# Changing a nanobody against a SnoaL-like protein

The surface this nanobody covers, on a bacterial SnoaL-like domain-containing protein, is mostly helical. It offers small and hydrophobic side chains alongside polar and charged ones.

Target sequence: MEKDALVKLAIEYFKKVDAGDASYLDLFSEEVDFFFPKFGRAMGKDSLVEFGNRIGSSLSSIWHDIDGFNITVSGNTVIVEGQEGGVMSDGTVWPDNKISTGRFCSVFEFTDHLISRMYVYVDPDFPSLDVARSSVLSGQQQA

Starting nanobody: DVQLQASGGGSVQAGGSLRLSCVASQNISDLNALGWYRQVPGSQRERVALIFKNSILYAGSVEGRFTISRDNAKNSIYLQMNNLKPEDSAVYYCRAFKGEWYWGQGTQVTVSS

Modelled complex:
């Protein structure tokens, strides 16, 4: 598969997610290997549906800064590093300038033009509840 | 908790139609994942049709022949099965997600050639 086509499919996933368009499920294989921190690893589109229901019940909106993505392609694997943010159902906004940064990395593996693996590496502590255990580095630039 | 009761199964000749119904014990209007699965003896349950928000997932083997729908006022989910084939013979289960997955009791569909 051409590398530009794989990148386009990965970006389409983020566009559909940000638009609230559940047809993003059509981008995945039936037996997709999915991972998200604290939710764990699970197989299949039914797991994506379960995940979407759980995370979606707490969110009013989500966005990804697609123009700012750092994208690496290796064979059938696309690695996306970037910035996300959003608003939770209770009005909490992230990133929040405490410890919630919205930095993420998603690893996509493709088989037959479908996402067969998606591992997401993000801190799911959007409202910075873990501040008692964690603090930003002393040299870190603030927003 | 969601209790689900499926009905409408039966025997039919190939090329025929059946409509399955599933009634939920609770209001389903705010549920975002509702569907139909089927199982033949010795196999795992497979997704036949699933409503997820504004999207519907059909198994490739039934696309164009089966239609899932919901009626929130009746707390019901339906599966219209047209142009039935012997390989559609199975026990059909409805399923819903509310914090976790819930299964209905099955209804048998038998399609003779």
């Amino acid at each position: 598969m051409e590398k530009d086509a794989l990148v386009k499919l990965a970006i389409e996933y983020f566009k559909k997610v940000d638009a609230g368009d559940a047809s993003y499920l059509d981008l995945f294989s039936e037996e997709v290997d999915f991972f998200f921190p604290k939710f764990g690893r699970a197989m299949g589109k039914d797991s994506l549906v379960e995940f979407g229901n759980r995370i979606g019940s707490s969110l009013s909106s989500i966005w990804h800064d697609i123009d700012g993505f750092n994208i690496t392609v290796s064979g059938n694997t696309v690695i996306v590093e970037g910035q996300e943010g959003g608003v939770m159902s209770d009005g909490t906004v992230w990133p929040d300038n405490k410890i919630s940064t919205g930095r993420f990395c998603s690893v996509f593996e493709f088989t037959d033009h479908l996402i067969s693996r998606m591992y997401v590496y993000v801190d799911p502590d959007f409202p910075s509840l873990d501040v008692a255990r964690s603090s930003v580095l002393s040299g870190q630039q603030q927003a | 908790d969601v209790q689900l009761q499926a009905s409408g199964g039966g025997s039919v000749q190939a090329g025929g139609s059946l409509r399955l119904s599933c009634v939920a014990s609770q209001n389903i209007s705010d549920l975002n994942a509702l569907g139909w699965y089927r199982q033949v003896p010795g196999s795992q349950r497979e997704r036949v049709a699933l409503i997820f928000k504004n999207s519907i997932l059909y198994a490739g083997s039934v696309e164009g022949r089966f239609t899932i729908s919901r009626d929130n006022a009746k707390n019901s989910i339906y599966l219209q099965m047209n142009n039935l084939k012997p390989e559609d013979s199975a026990v059909y289960y409805c399923r819903a997600f509310k914090g976790e997955w819930y299964w209905g009791q099955g209804t048998q569909v038998t399609v003779s050639s």

Positions are numbered sequentially along each chain, without an antibody scheme. Nothing was tested in the lab, so all structures and effects on binding are computed predictions.

At the start, the binder's CDR2 loop lay over target Ala22, Leu25 and Val49, while CDR3 reached target Glu50, Asn53 and Arg54. Each mutant was built on the best design so far and compared with it.

## Glycine in place of Ser55, asparagine in place of Leu57

This CDR2 mutant ranked far worse. Binder Ser55 had rested on target Ala22, and Leu57 on target Leu25 and Lys45. Afterwards, no reliable binding pose emerged. Lost packing or a more flexible loop might be responsible, but the changes cannot be judged separately.

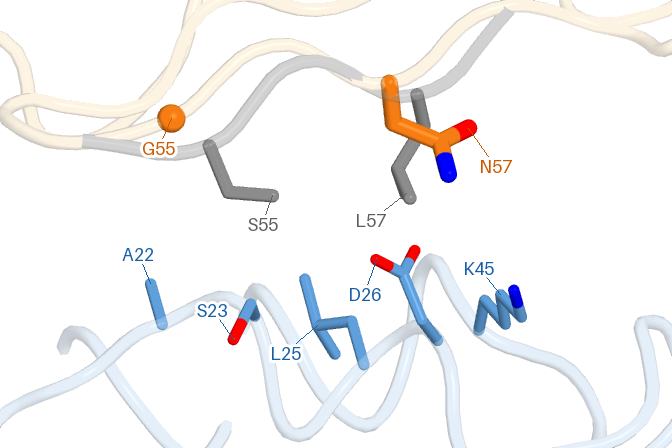
Gly55 and Asn57 laid onto the earlier pose near target Ala22, Leu25 and Lys45, with old side chains gray, new ones orange and target residues blue. Here and below, any dashes link polar atoms that lie close in one sampled model; a bond that most other predictions lack is treated as absent in the text.

## Leucine in place of Phe52, lysine in place of Arg95

Changing CDR2 and CDR3 together made the mutant underperform badly in silico. Binder Phe52 had covered target Ala22, Leu25, Val49 and Gly52, and Arg95 had formed a salt bridge with target Asp46. The mutant could not be placed with confidence. Both changes keep the general chemistry, so shape or reach may matter at one or both sites.

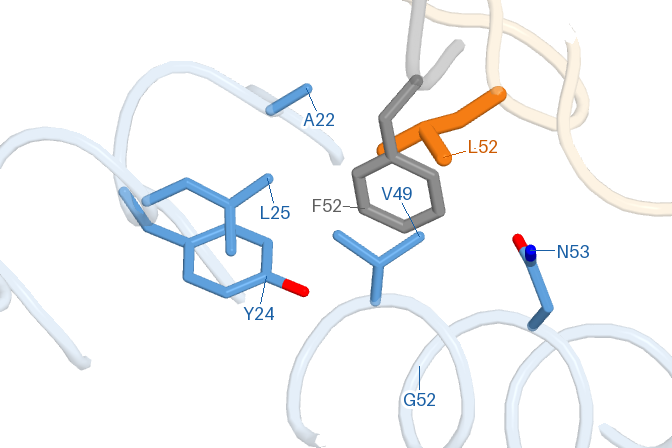
Leucine in place of Phe52, with target Ala22, Leu25 and Val49.

## Phenylalanine in place of Ala33, threonine in place of Arg95

This pair also ranked far worse. Binder Ala33, in CDR1, had only grazed target Val49 and Asn53. A ring there might crowd them, while threonine cannot replace Arg95's salt bridge. With no dependable pose, either explanation remains possible.

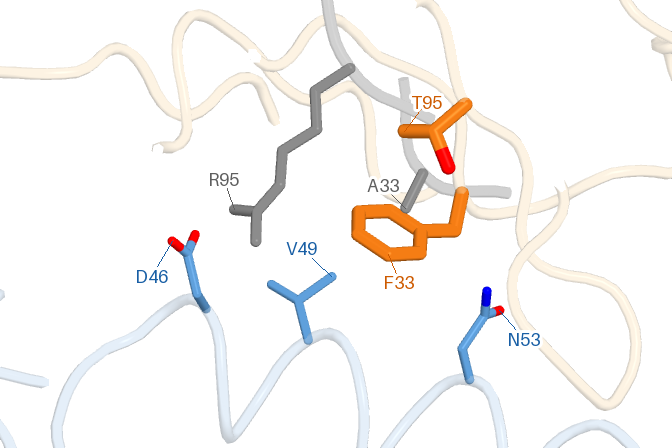
Phe33 and Thr95, with target Asp46, Val49 and Asn53.

## Phenylalanine in place of Lys53, tyrosine in place of Phe97

The modelled interface improved greatly, and both changes were kept. In CDR2, binder Lys53 had touched target Ala22, whereas Phe53 lay against target Gly52 and Asn53. Glycine leaves helix backbone exposed, which may suit a flat ring.

In CDR3, Tyr97 retained the old contacts with target Glu50, Asn53 and Arg54. Binder Phe52 also traded target Gly52 for Tyr24. Neither change can take sole credit.

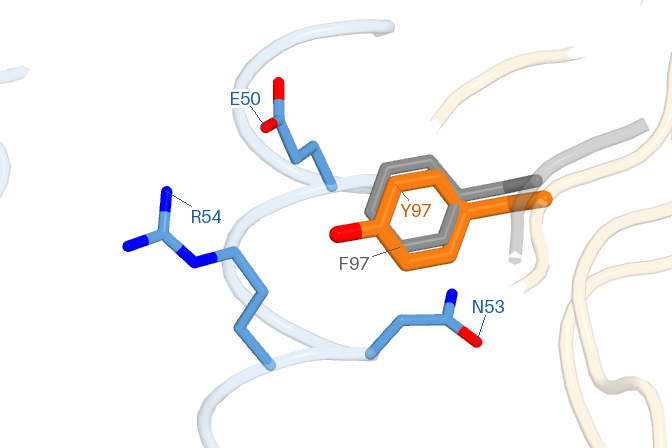
Tyrosine in place of Phe97, with target Glu50, Asn53 and Arg54.

## Tryptophan in place of Phe52

With the larger ring, the mutant was expected to be a weaker binder. Trp52 kept phenylalanine's contacts with target Ala22, Tyr24, Leu25 and Val49, reached Gly52, and hydrogen-bonded to Asn53. These gains do not explain the setback, though the extra bulk may have fitted poorly.

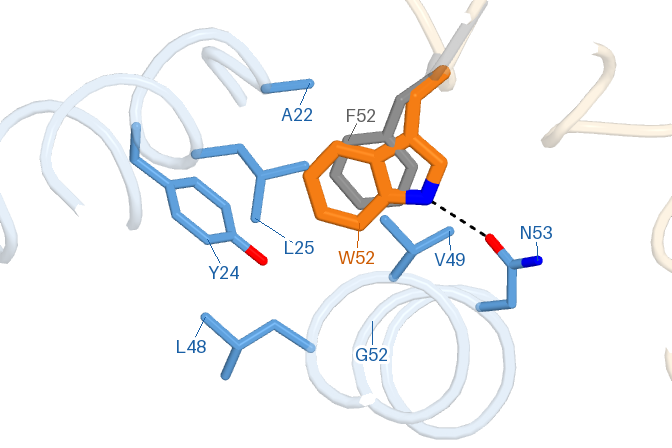
Tryptophan in place of Phe52, with target Tyr24, Leu25, Val49 and Asn53.

## Threonine in place of Ala33

This CDR1 mutant ranked better and became the best design so far. Where alanine had hardly met the target, Thr33 formed a hydrogen bond with target Asn53. Its hydroxyl probably supplied a partner for that amide without adding much bulk.

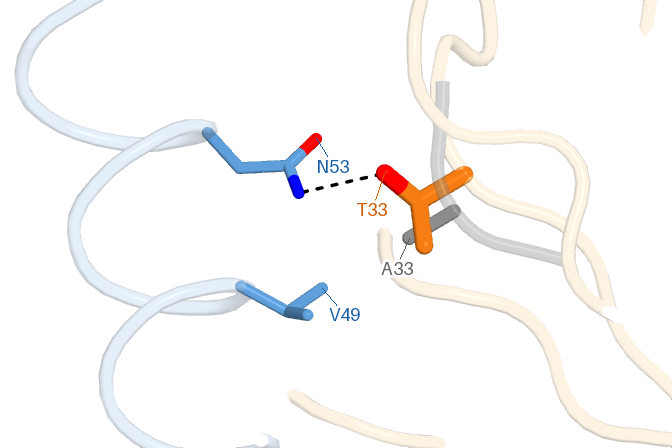
Threonine in place of Ala33, with target Val49 and Asn53.

## Methionine in place of Ser55

The modelled interface deteriorated with methionine. Binder Ser55 had touched target Ala22, and Met55 extended to Ser23 and Asp26 too. A greasy side chain may be poor company for those polar groups.

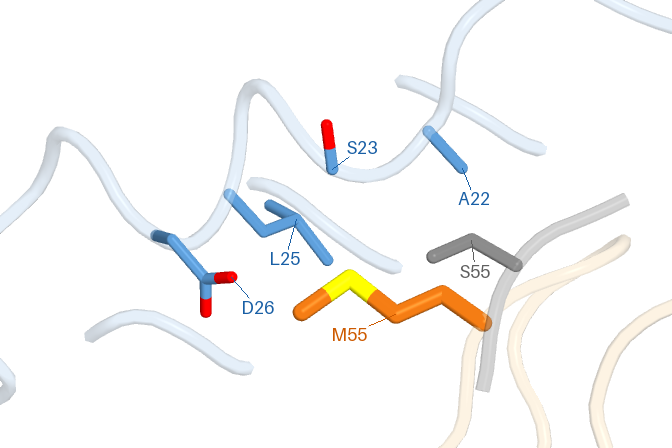
Methionine in place of Ser55, with target Ala22, Ser23 and Asp26.

## Aspartate in place of both Asn32 and Asn54

The doubly acidic mutant underperformed in silico. Binder position 32, in CDR1, only brushed target Asn53 before and after. In CDR2, Asn54 had hydrogen-bonded to the backbone of target Gly20 and Ala22, but Asp54 made only slight contact. Aspartate lacks asparagine's hydrogen-bond donor, a plausible cause that this pair did not isolate.

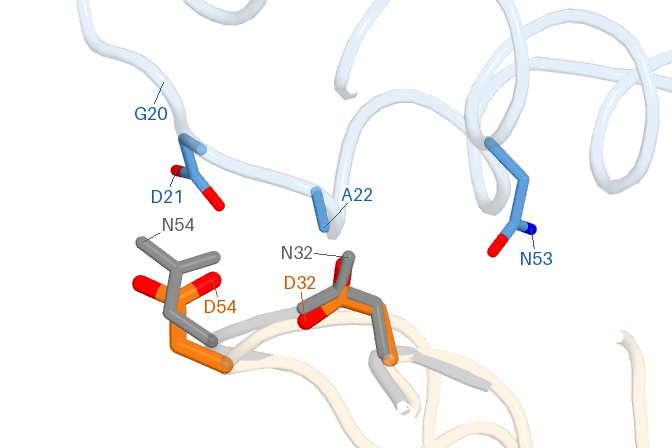
Asp32 and Asp54, with target Gly20, Ala22 and Asn53.

## Phenylalanine in place of Asn32, valine in place of Phe53

This combination ranked far worse. Binder Phe32 found target Gly56, and Trp101 gained contact with target Glu50. Val53, however, touched target Ala22 instead of covering Gly52 and Asn53. Losing the ring may have outweighed the gains, although Phe32 could also have hurt.

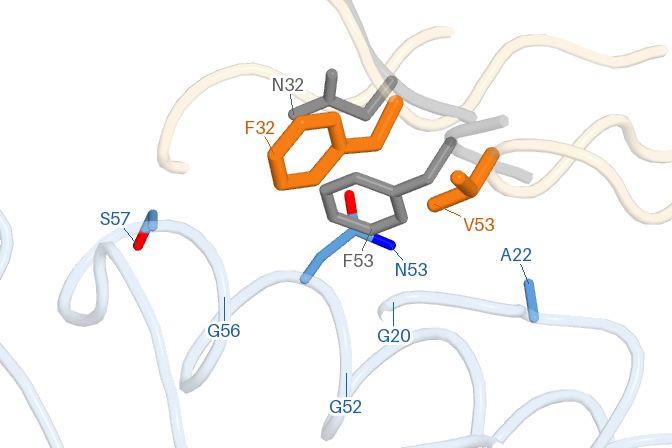
Phe32 and Val53, with target Ala22, Gly52, Asn53 and Gly56.

## Leucine in place of Thr33

Leucine gave a mutant expected to be a much weaker binder. It pressed against target Val49 and Asn53 but lost threonine's hydrogen bond, and binder Phe53 slipped off target Gly52. New hydrogen bonds, from binder Asn32 to target Ser57 and binder Tyr97 to target Glu50, did not compensate. The bulkier side chain may have displaced its neighbours.

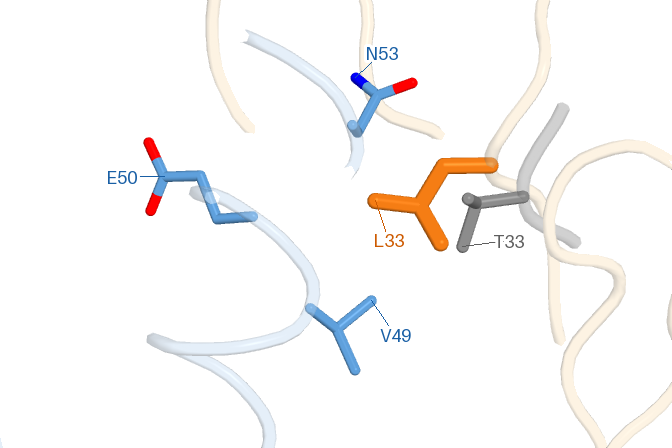
Leucine in place of Thr33, with target Val49, Glu50 and Asn53.

## Glutamine in place of Phe53

This single CDR2 change ranked worse. Like lysine and valine before it, Gln53 settled on target Ala22, leaving Gly52 and Asn53. That supports the idea that the ring itself was useful there.

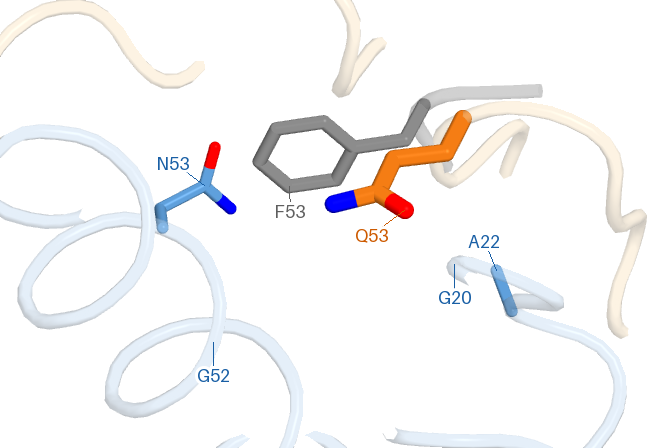
Glutamine in place of Phe53, with target Ala22, Gly52 and Asn53.

## Histidine in place of Ser55, glycine in place of Leu57

These CDR2 changes outperformed the best design so far in silico and were carried forward. Binder His55 kept the contact with target Ala22, added Ser23 and, unlike methionine, hydrogen-bonded to Asp26. Gly57 gave up leucine's contact with target Leu25 and made no lasting replacement. The hydrogen bond may have helped, but so might a freer backbone.

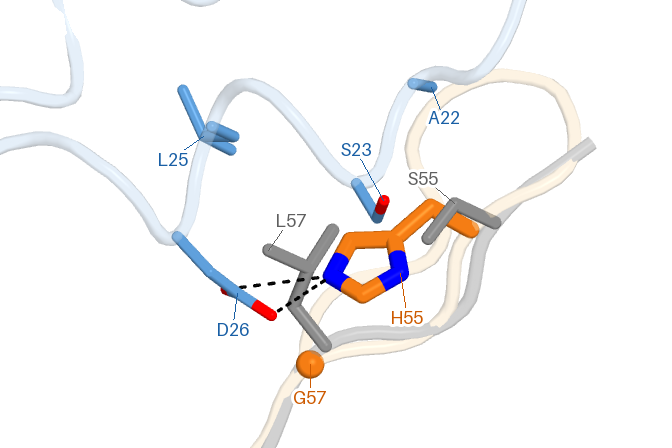
His55 and Gly57, with target Ala22, Ser23, Leu25 and Asp26.

## Alanine in place of Thr33, valine in place of Asn54

The modelled interface deteriorated sharply. Binder Thr33 had touched target Val49 and bonded to Asn53, while Asn54 had bonded to the backbone of target Gly20 and Ala22. Neither new side chain can hydrogen-bond, and no convincing pose remained. Earlier designs tolerated Ala33, which casts suspicion on valine or the combination.

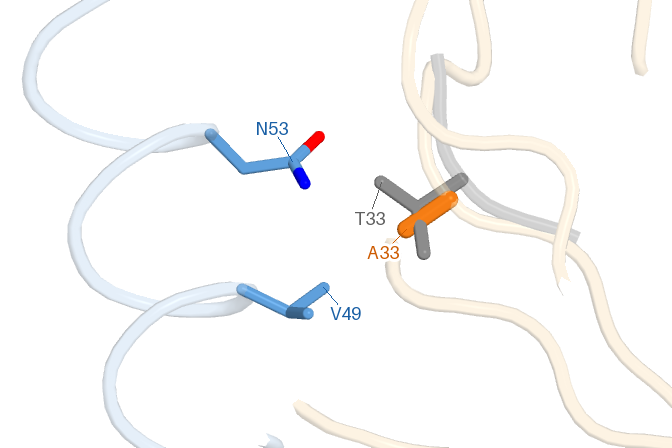
Alanine in place of Thr33, with target Val49 and Asn53.

## Leucine in place of Thr33, asparagine in place of Tyr97

This mutant ranked far worse. Binder Leu33 again lost the bond to target Asn53. Asn97 supplied one but gave up tyrosine's packing on target Glu50 and Asn53. Amid other shifts, binder Phe53 moved from target Gly52 to Gly56, and Trp101 left target Val49. Leucine had already hurt alone, so asparagine's share is unclear.

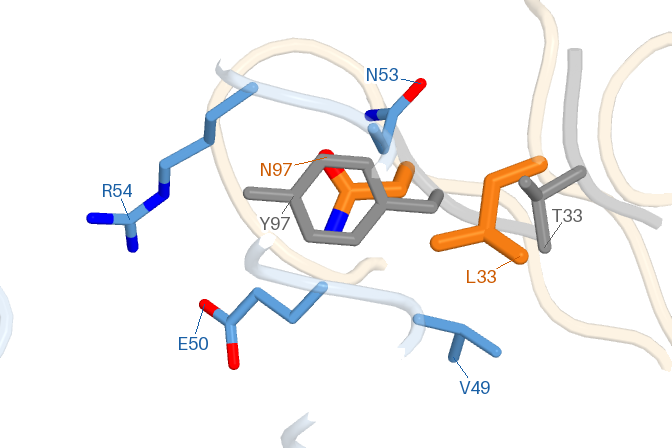
Leu33 and Asn97, with target Val49, Glu50 and Asn53.

## Aspartate in place of Phe52

A far weaker binder was predicted for this change. Binder Phe52 had spanned target Ala22, Tyr24, Leu25, Val49 and Gly52, but Asp52 reached only Leu25. A short, charged side chain probably suits this hydrophobic patch poorly.

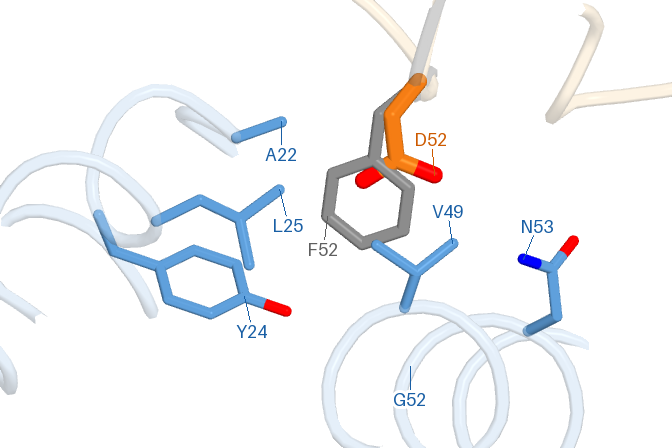
Aspartate in place of Phe52, with target Ala22, Tyr24, Leu25 and Val49.

## What this target wants from a binder

The best design overall combined Thr33, Phe53, His55, Gly57 and Tyr97. It ranked far better than the start, with a confidently predicted interface.

Final nanobody: DVQLQASGGGSVQAGGSLRLSCVASQNISDLNTLGWYRQVPGSQRERVALIFFNHIGYAGSVEGRFTISRDNAKNSIYLQMNNLKPEDSAVYYCRAYKGEWYWGQGTQVTVSS

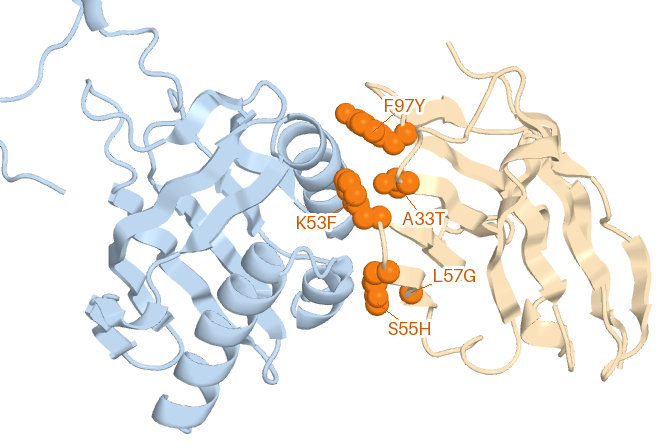
The final complex, with the target pale blue, the binder pale orange and changed side chains as orange spheres.

The predictions favor phenylalanine at binder position 52, on the hydrophobic patch around target Leu25 and Val49, and at 53, over target Gly52 and Asn53. They also favor small, polar Thr33 bonding to target Asn53.

With less certainty, since these were changed only in pairs, they favor Asn54 donating to the target backbone, a ring at 97, and His55 facing target Asp26 alongside Gly57. Binder Arg95 pairs with target Asp46, and both mutants that replaced it lost their pose.

Other supporting residues were never varied. Binder Tyr37 bonds to target Asp46, Arg47 pairs with target Glu30 and Asp46 despite lying near Lys45, and Leu50 and Trp101 rest on target Val49.

The predictions argue against bulk at binder position 33, tryptophan or aspartate at 52, glutamine at 53 and methionine at 55. Added contacts did not reliably help, so side chains should match the size and polarity of the surface they face.